Scientist: The target is an HTH asnC-type domain-containing protein from the Terrabacteria group, possibly just one domain of it: MDELDHAILEVLQTDARLPNRAIASKVGSSEPTVRRRIERLVEDGLIKIVAVASPYALGYQVVAIIGMQIDRAYQRQIEQALCNLPNVHFVGLTLGSYDVVLEAWLRSTDELLDLLADHIAPLPGVQRVEPWQVLKLSKYNYDWGNQPSISNSHH

The starting design is a 65-residue minibinder: PFFGGPPTPEQQELADRLIRKMRERLQEMERALAAAPNGPDAEAIRQFHARLKIVYDDPRRNYGQ

Modelled complex:
């Protein structure tokens, strides 16, 4: 990412709904240039422009954080399986007491328990599964769920 | 399951329900194997049972000190 890309990102963080013409005026560039830079940033996975809705607003009654301990020899297989689960919205590989932390949205506690017992715990290499039901979402935005991976592509 | 101290009653209840759900699944698979030990699904069921049993038997669970 160069200086123009950083300037565009700063404007988008203020208001992502600004038309490309307005962004171009603010960063001292042309509208076609800004459009191509934003498209590349999205295509390269450096940014994502989305609406963020509360899981509760979408009808999910249960938000769970799940910690896992795994045999690291199965790490890639487990990661792929978890990423394919439609009700799993975050999968992170971690250092510390857990090897994997994930977030899931469920319509009920029974659905959470079915997910854990039927689809997560029986994966090859899983050793421990520990659910934490979120009692209250006091803050929900991309600050914590947007942590850069080690494989950041701009380097 | 005790990040940052002893579990709340709600955390303990969730953990207990998970343990009961896993036990129910293990028992269902055991009954299915007893009914059809050489059925077309028997090997898949044995593998699922073995994997779930590893998590169910985890000695690091607080109740199983």
């Amino acid at each position: 990412m160069d200086e123009l890309d950083h300037a565009i990102l700063e404007v988008l963080q203020t208001d992502a709904r600004l038309p490309n013409r307005a962004i171009a005026s603010k960063v001292g560039s042309s509208e076609p240039t800004v459009r191509r830079r934003i498209e590349r940033l999205v295509e390269d996975g450096l940014i994502k422009i989305v609406a963020v809705a509360s899981p509760y607003a979408l009808g999910y009654q249960v938000v769970a954080i799940i910690g896992m301990q795994i045999d690291r020899a199965y790490q890639r297989q487990i990661e792929q399986a978890l990423c394919n689960l439609p009700n799993v919205h975050f999968v992170g590989l971690t250092l510390g007491s857990y090897d994997v932390v994930l977030e899931a949205w469920l319509r009920s506690t029974d659905e959470l328990l079915d997910l854990l017992a039927d689809h997560i715990a029986p994966l090859p290499g899983v050793q421990r599964v520990e659910p934490w039901q979120v009692l209250k979402l006091s803050k929900y935005n991309y600050d914590w769920g947007n942590q850069p991976s080690i494989s950041n592509s701009h380097h | 399951p005790f990040f940052g101290g002893p579990p709340t009653p709600e955390q303990q209840e969730l953990a207990d329900r998970l343990i009961r759900k896993m036990r129910e699944r293990l028992q269902e698979m055991e009954r299915a194997l007893a009914a059809a030990p050489n059925g077309p699904d028997a090997e898949a069921i044995r593998q699922f049972h073995a994997r779930l049993k590893i998590v169910y038997d985890d000695p690091r669970r607080n109740y199983g000190q």

Where do they meet?

Colleague: The binder's first helix lies against the target's helix from T109 to D118, which mixes leucines with aspartates. Its second helix covers the target's loop around P122 and the start of the strand from Q127 to Q133, while its N-terminal loop reaches target Y98 and W132. All structures here are computed, so every effect on binding is a prediction, not a measurement.

Scientist: Take F3H/I54R. Binder F3 rests on target Y98 and W132, while I54 grazes V126 and Q127. Is this variant predicted to be tighter or looser than the start, our baseline?

Colleague: Looser. H3 only brushes target S97, and R54 hardly reaches Q127. Binder F2 and L14 pick up some packing, but losing the phenylalanine's aromatic contacts may outweigh that. Either change could be responsible.

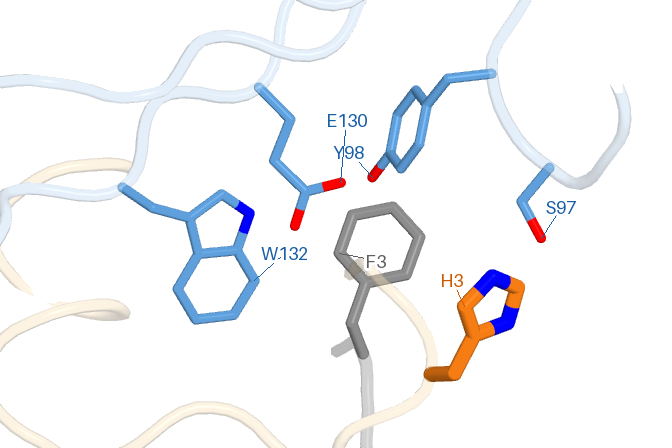
F3H near target S97, Y98, E130 and W132, with the old side chain gray, the new one orange and target residues blue. The close-ups each come from a single predicted structure, whose polar contacts are dashed; the text counts only contacts that most of the models share.

Scientist: Binder L14, in the first helix, packs against target L112 and P131. Is predicted binding diminished by L14I?

Colleague: Yes, greatly, and no reliable bound arrangement emerges. Isoleucine is just as hydrophobic but branches closer to the backbone, so shape probably matters here.

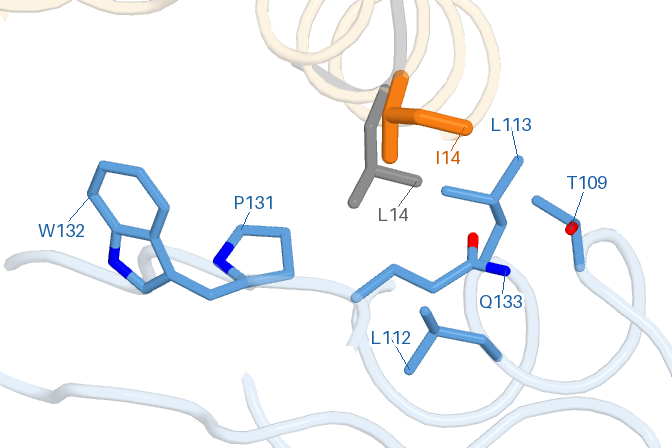
L14I overlaid on the earlier pose, near target L112, L113 and P131.

Scientist: L14E/F48W changes that same leucine along with binder F48, which sits on target P122 from the second helix. Does it raise predicted binding?

Colleague: It doesn't; it lowers it sharply, leaving no trustworthy pose. A carboxylate is probably costly on the nonpolar patch that L14 covers, though the bulkier tryptophan could contribute too.

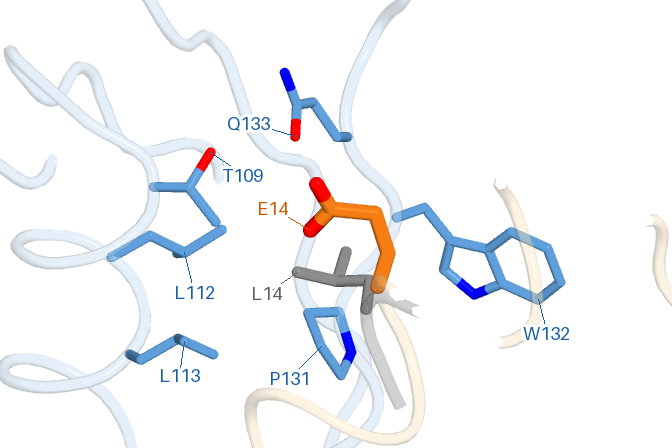
L14E overlaid on the earlier pose, near target L112, L113 and P131.

Scientist: Now R17K/K21R. Binder R17 touches target T109 and L113 and forms a salt bridge with D110. K21 touches L113 and pairs with D114. Tighter or looser in the model?

Colleague: Tighter, so this becomes the baseline. K17 keeps only L113, but R21 bridges both D110 and D114 while lying against L113 and A117. Arginine's broad charged group seems well placed between the aspartates, although neither change is seen alone.

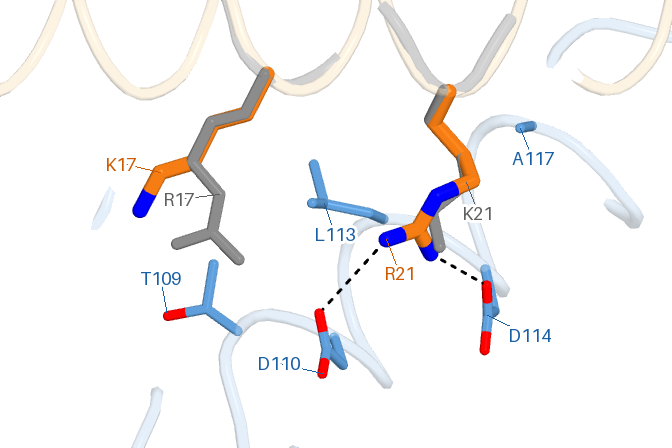
R17K/K21R beside target D110, L113, D114 and A117.

Scientist: Binder R51 lies along target P122 and P124 and hydrogen-bonds to the P122 backbone. Does R51N diminish predicted binding?

Colleague: Yes, severely, and the complex can't be modelled with confidence. In this baseline, the longer side chain's coverage of the loop may be needed, but there are no dependable contacts to confirm that.

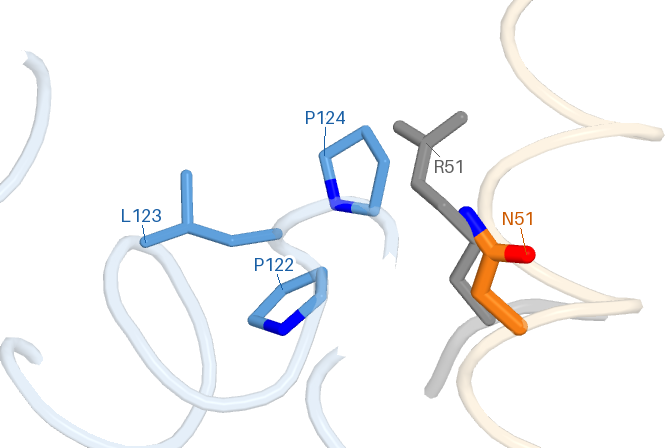
R51N overlaid on the earlier pose, near target P122, L123 and P124.

Scientist: Binder P59, in the second helix, has no consistent target contact. Would you expect P59N to raise binding?

Colleague: It does in the prediction, and we carry it forward. N59 hydrogen-bonds to the backbone of target V129, and binder Y63 now packs and hydrogen-bonds with E130. Binder R60 loses its bonds to Q69 and R128, but also sheds an unfavorable closeness to R128's positive charge. Asparagine's amide probably suits the exposed strand backbone, and removing proline may let this segment resettle.

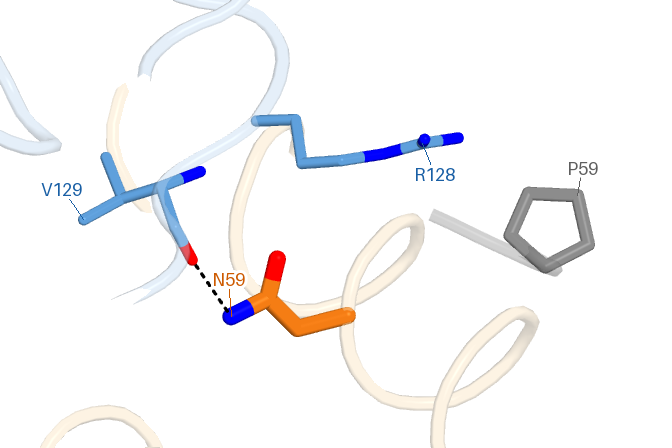
P59N beside target R128 and V129, with the old binder overlaid on the new pose.

Scientist: In K17Q/F48K, the old binder residues pack on target L113 and P122, respectively. Is the prediction tighter or looser than the baseline?

Colleague: Much looser, with no convincing docked structure. The variant removes a positive charge near the acidic helix and replaces a ring on proline with a charged chain. Either could hurt.

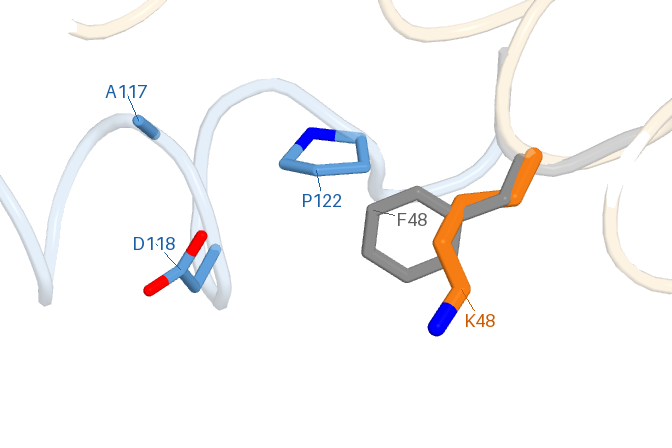
F48K overlaid on the earlier pose, near target A117, D118 and P122.

Scientist: Binder V55 nestles among target A121, V126, Q127, R128 and V129. Is modelled binding diminished by V55L?

Colleague: Yes, drastically, and the placement becomes uncertain. Valine is already closely surrounded, so a longer side chain probably holds the second helix away from the target.

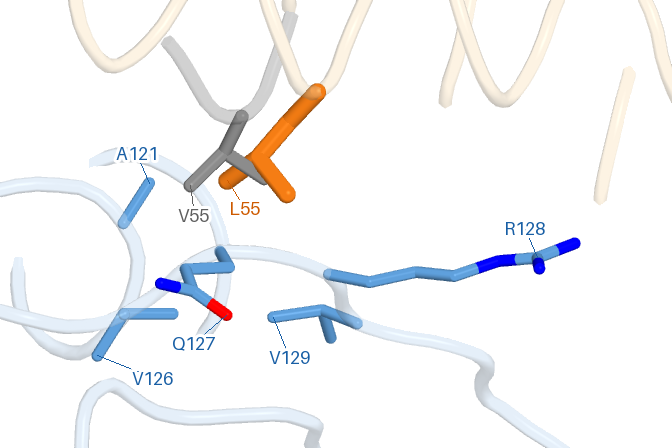
V55L among target A121, V126, Q127, R128 and V129.

Scientist: What about K17Y, where the binder's lysine touches target L113? Does that raise predicted binding?

Colleague: It doesn't; it lowers it a great deal. Y17 still packs on L113, and binder L52 and N62 even gain contacts with P122 and R128, so the contacts don't explain the drop. Losing positive charge near target D110 is one possibility.

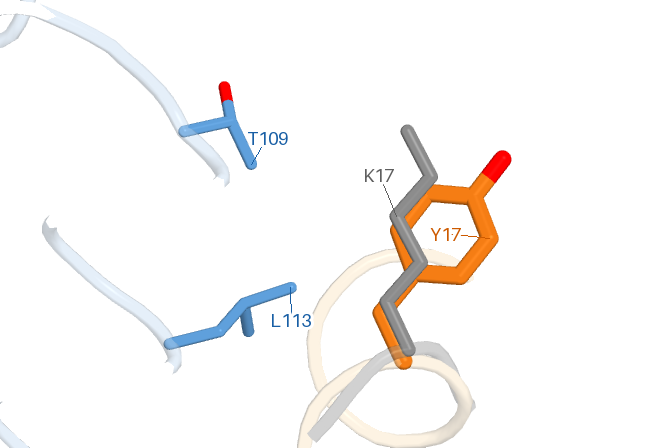
K17Y beside target T109 and L113.

Scientist: K17I/R51Y replaces the binder's lysine on target L113 and its arginine on P122 and P124. Tighter or looser, as computed?

Colleague: Far looser, with no dependable binding geometry. Two flexible, charged side chains become stiffer, neutral ones, which may fit poorly. Their effects can't be separated.

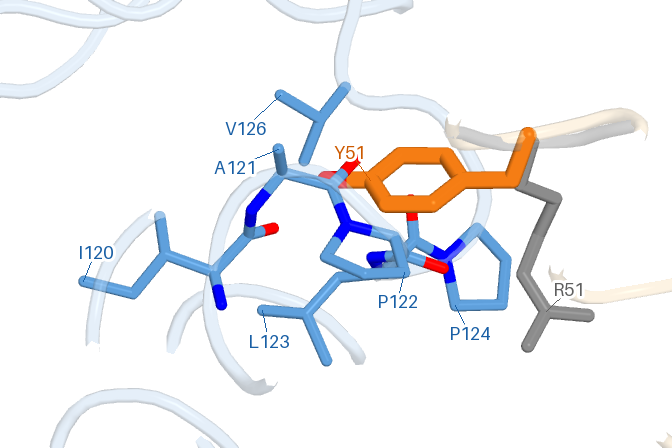
R51Y overlaid on the earlier pose, near target A121, P122 and P124.

Scientist: Consider L18M/L52K/Y63H. Binder L18 packs against target L113, L116 and P131. L52 skims A117, A121 and P122, and Y63 packs and hydrogen-bonds with E130. Is predicted binding diminished?

Colleague: Yes, heavily, and the model can't settle on a pose. Reshaping a central leucine, placing charge beside nonpolar residues and shortening the partner of E130 are all plausible causes.

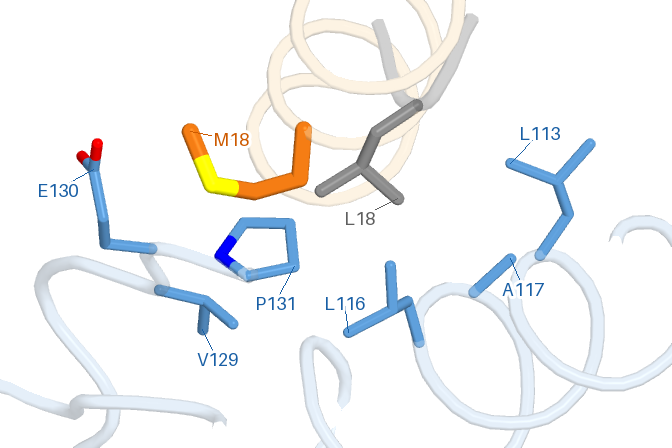
L18M near target L113, L116 and P131.

Scientist: K17E/F48M again changes the binder residues on target L113 and P122. Does it raise predicted binding?

Colleague: It doesn't; it lowers it. E17 still touches L113, but M48 scarcely reaches P122. Binder L52 gains A121, while L14 loses W132. A negative charge near the aspartates and poorer coverage of the proline could both contribute.

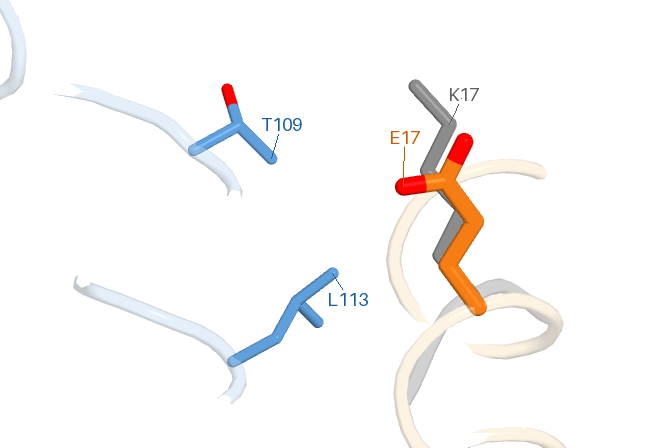
K17E beside target T109 and L113.

Scientist: Binder D58, in the second helix, packs against target R128 and forms a salt bridge with it. Is D58E modelled as tighter or looser?

Colleague: Tighter, making it the baseline. E58 packs on both Q127 and R128, though without the salt bridge. Binder N62 gains packing on R128 and Y63 hydrogen-bonds to it, while R21 loses a bond to the D110 backbone. The extra length may let several residues gather around R128 while keeping a complementary charge nearby.

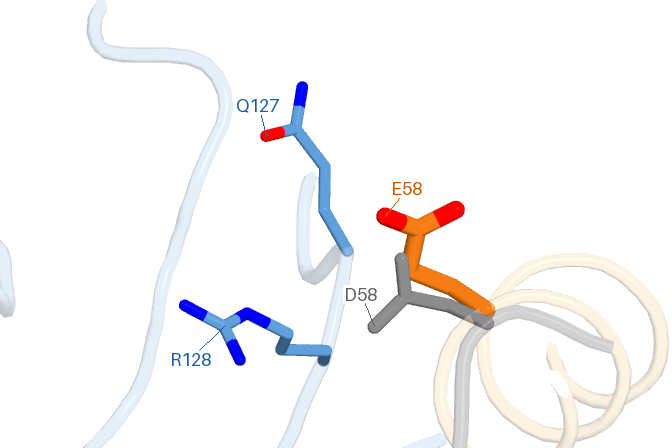
D58E beside target Q127 and R128.

Scientist: Take F2L/R21S/R25E. Binder F2 just brushes target E130. R21 pairs with D110 and D114 and packs on L113 and A117, while R25 pairs with D114 and D118. Is predicted binding diminished?

Colleague: Yes, profoundly, with no credible pose. Both arginines facing the aspartates are gone, and one is replaced by an acid. That is the likeliest explanation, though F2L can't be excluded.

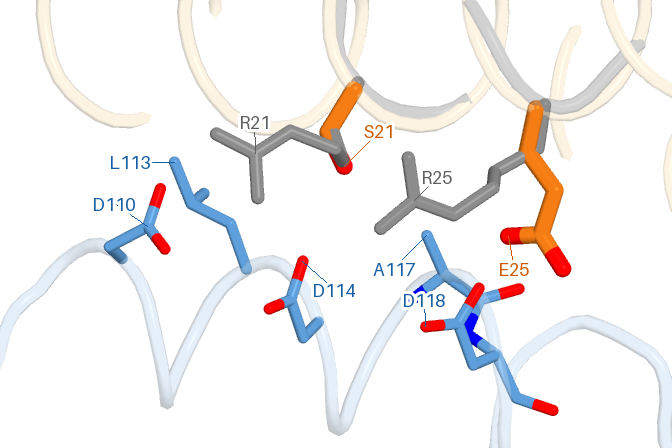
R21S/R25E overlaid on the earlier pose, near target D110, D114 and D118.

Scientist: Binder E58 rests on target Q127 and R128. Does E58R raise predicted binding?

Colleague: It doesn't; it lowers it. R58 keeps only Q127, and binder Y63 loses its packing and hydrogen bond with R128, although F2 gains Y98. Repulsion between the two arginines probably disrupts that cluster.

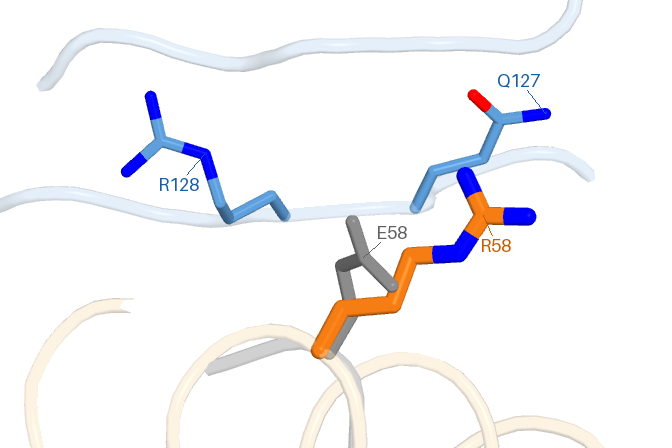
E58R beside target Q127 and R128.

Scientist: In F3R/L14W/R25K, binder F3 starts on target S97, Y98 and W132, L14 on P131, and R25 paired with D114 and D118. Is the prediction tighter or looser?

Colleague: Much looser. W14 spreads across T109, L112, L113, P131 and Q133, but R3 makes no lasting contact and K25 only grazes D118. The lost aromatic packing and salt bridges may outweigh the added surface, or tryptophan may itself be too large.

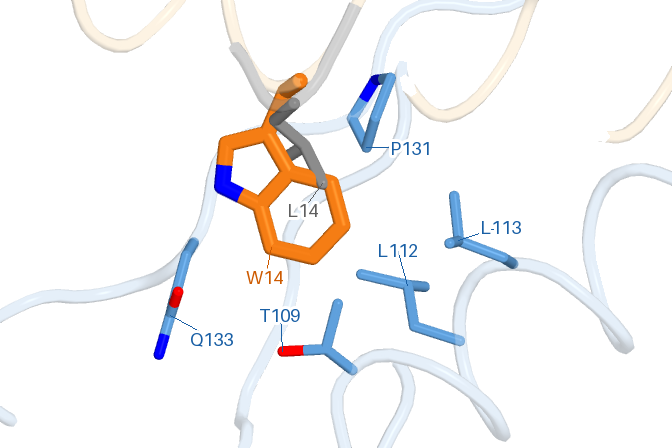
W14 from the L14W change among target T109, L112, L113, P131 and Q133.

Scientist: Then R20A/M29A/R51N. Binder R20 and M29, in the first helix, have no regular target contacts. R51 packs on P122 and P124 and bonds to the P122 backbone. Is predicted binding diminished?

Colleague: No; it is enhanced, and all three changes join the baseline. N51 keeps the packing and backbone bond at P122 but gives up P124. Binder L52 gains A121, F3 loses Y98, and neither alanine engages the target. The contacts don't explain the gain. R51N alone fared badly before P59N and D58E were present, so those changes or the helix-favoring alanines may be what accommodates it.

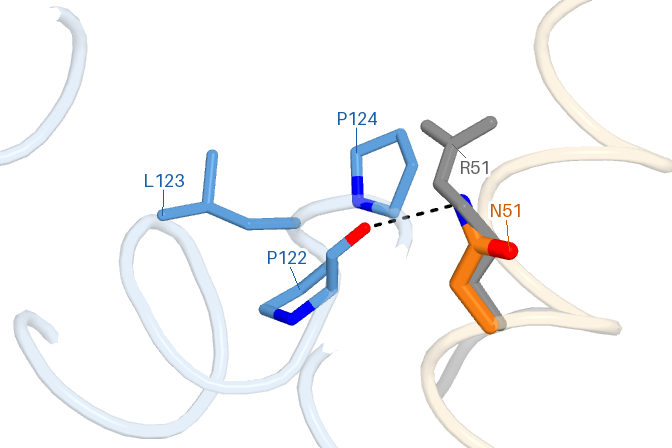
R51N beside target P122, L123 and P124.

Scientist: Now L18F/R21K/R25A. Binder L18 packs on target L113, L116 and P131. R21 bridges D110 and D114, and R25 bridges D114 and D118. Does this raise predicted binding?

Colleague: It doesn't; it lowers it steeply. F18 keeps L116 and P131 but trades L113 for A117 and V129. K21 keeps only the D114 salt bridge, and A25 loses the target. Binder L14 gains W132, but Q11, M22 and L52 lose packing. Weaker charge pairing and a ring that shifts the helix could both be involved.

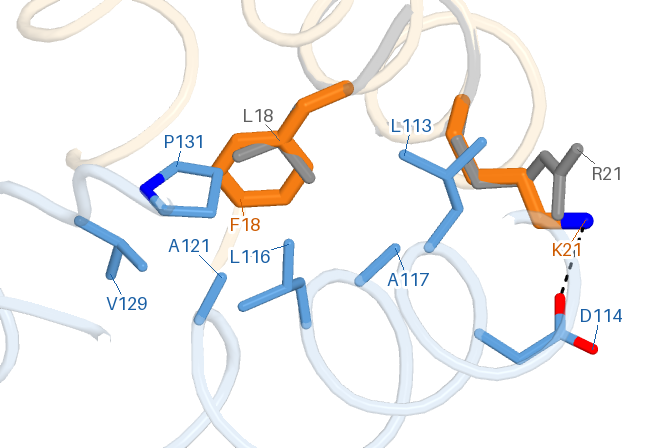
L18F/R21K near target L113, D114, L116, A117, V129 and P131.

Scientist: Which design is best overall?

Colleague: The one carrying R17K/R20A/K21R/M29A/R51N/D58E/P59N. It is predicted to bind far better than the start, with a confidently modelled interface.

Its sequence is: PFFGGPPTPEQQELADKLIARMRERLQEAERALAAAPNGPDAEAIRQFHANLKIVYDENRRNYGQ

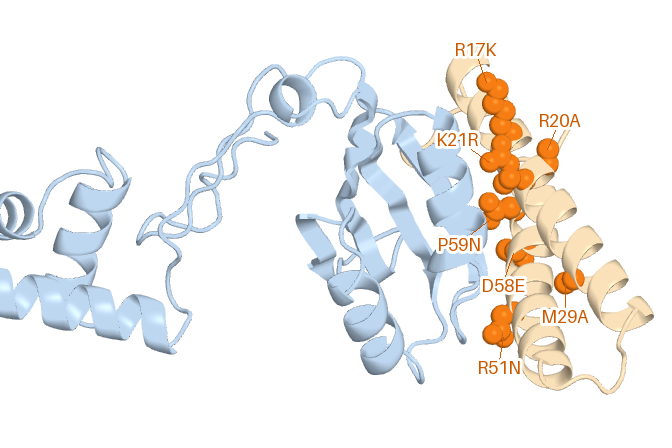
The final complex, with the target pale blue, the binder pale orange and side chains that differ from the start as orange spheres.

Scientist: So what does this target want from a binder?

Colleague: The predictions favor a closely fitted hydrophobic center, with binder L14 and L18 over target P131 and the helix leucines, and a small V55 between the loop and strand. Aromatics at the edges also appear useful, with binder F2 and F3 by target W132 and F48 on P122.

Around that center, they favor matching the target's charges. Binder R21 and R25 pair with D110, D114 and D118, with a lysine nearby at 17, while E58, N62 and Y63 surround target R128. Asparagine at binder position 59 bonds to the V129 backbone. One at 51 bonds to the P122 backbone, but is favored only in the company of other changes.

They argue against isoleucine at binder position 14, leucine at 55, tyrosine at 17 and positive charge at 58. Less certainly, because the changes come in groups, they discourage acids facing the target's aspartates and the loss of the binder's aromatic rings at 3 and 48.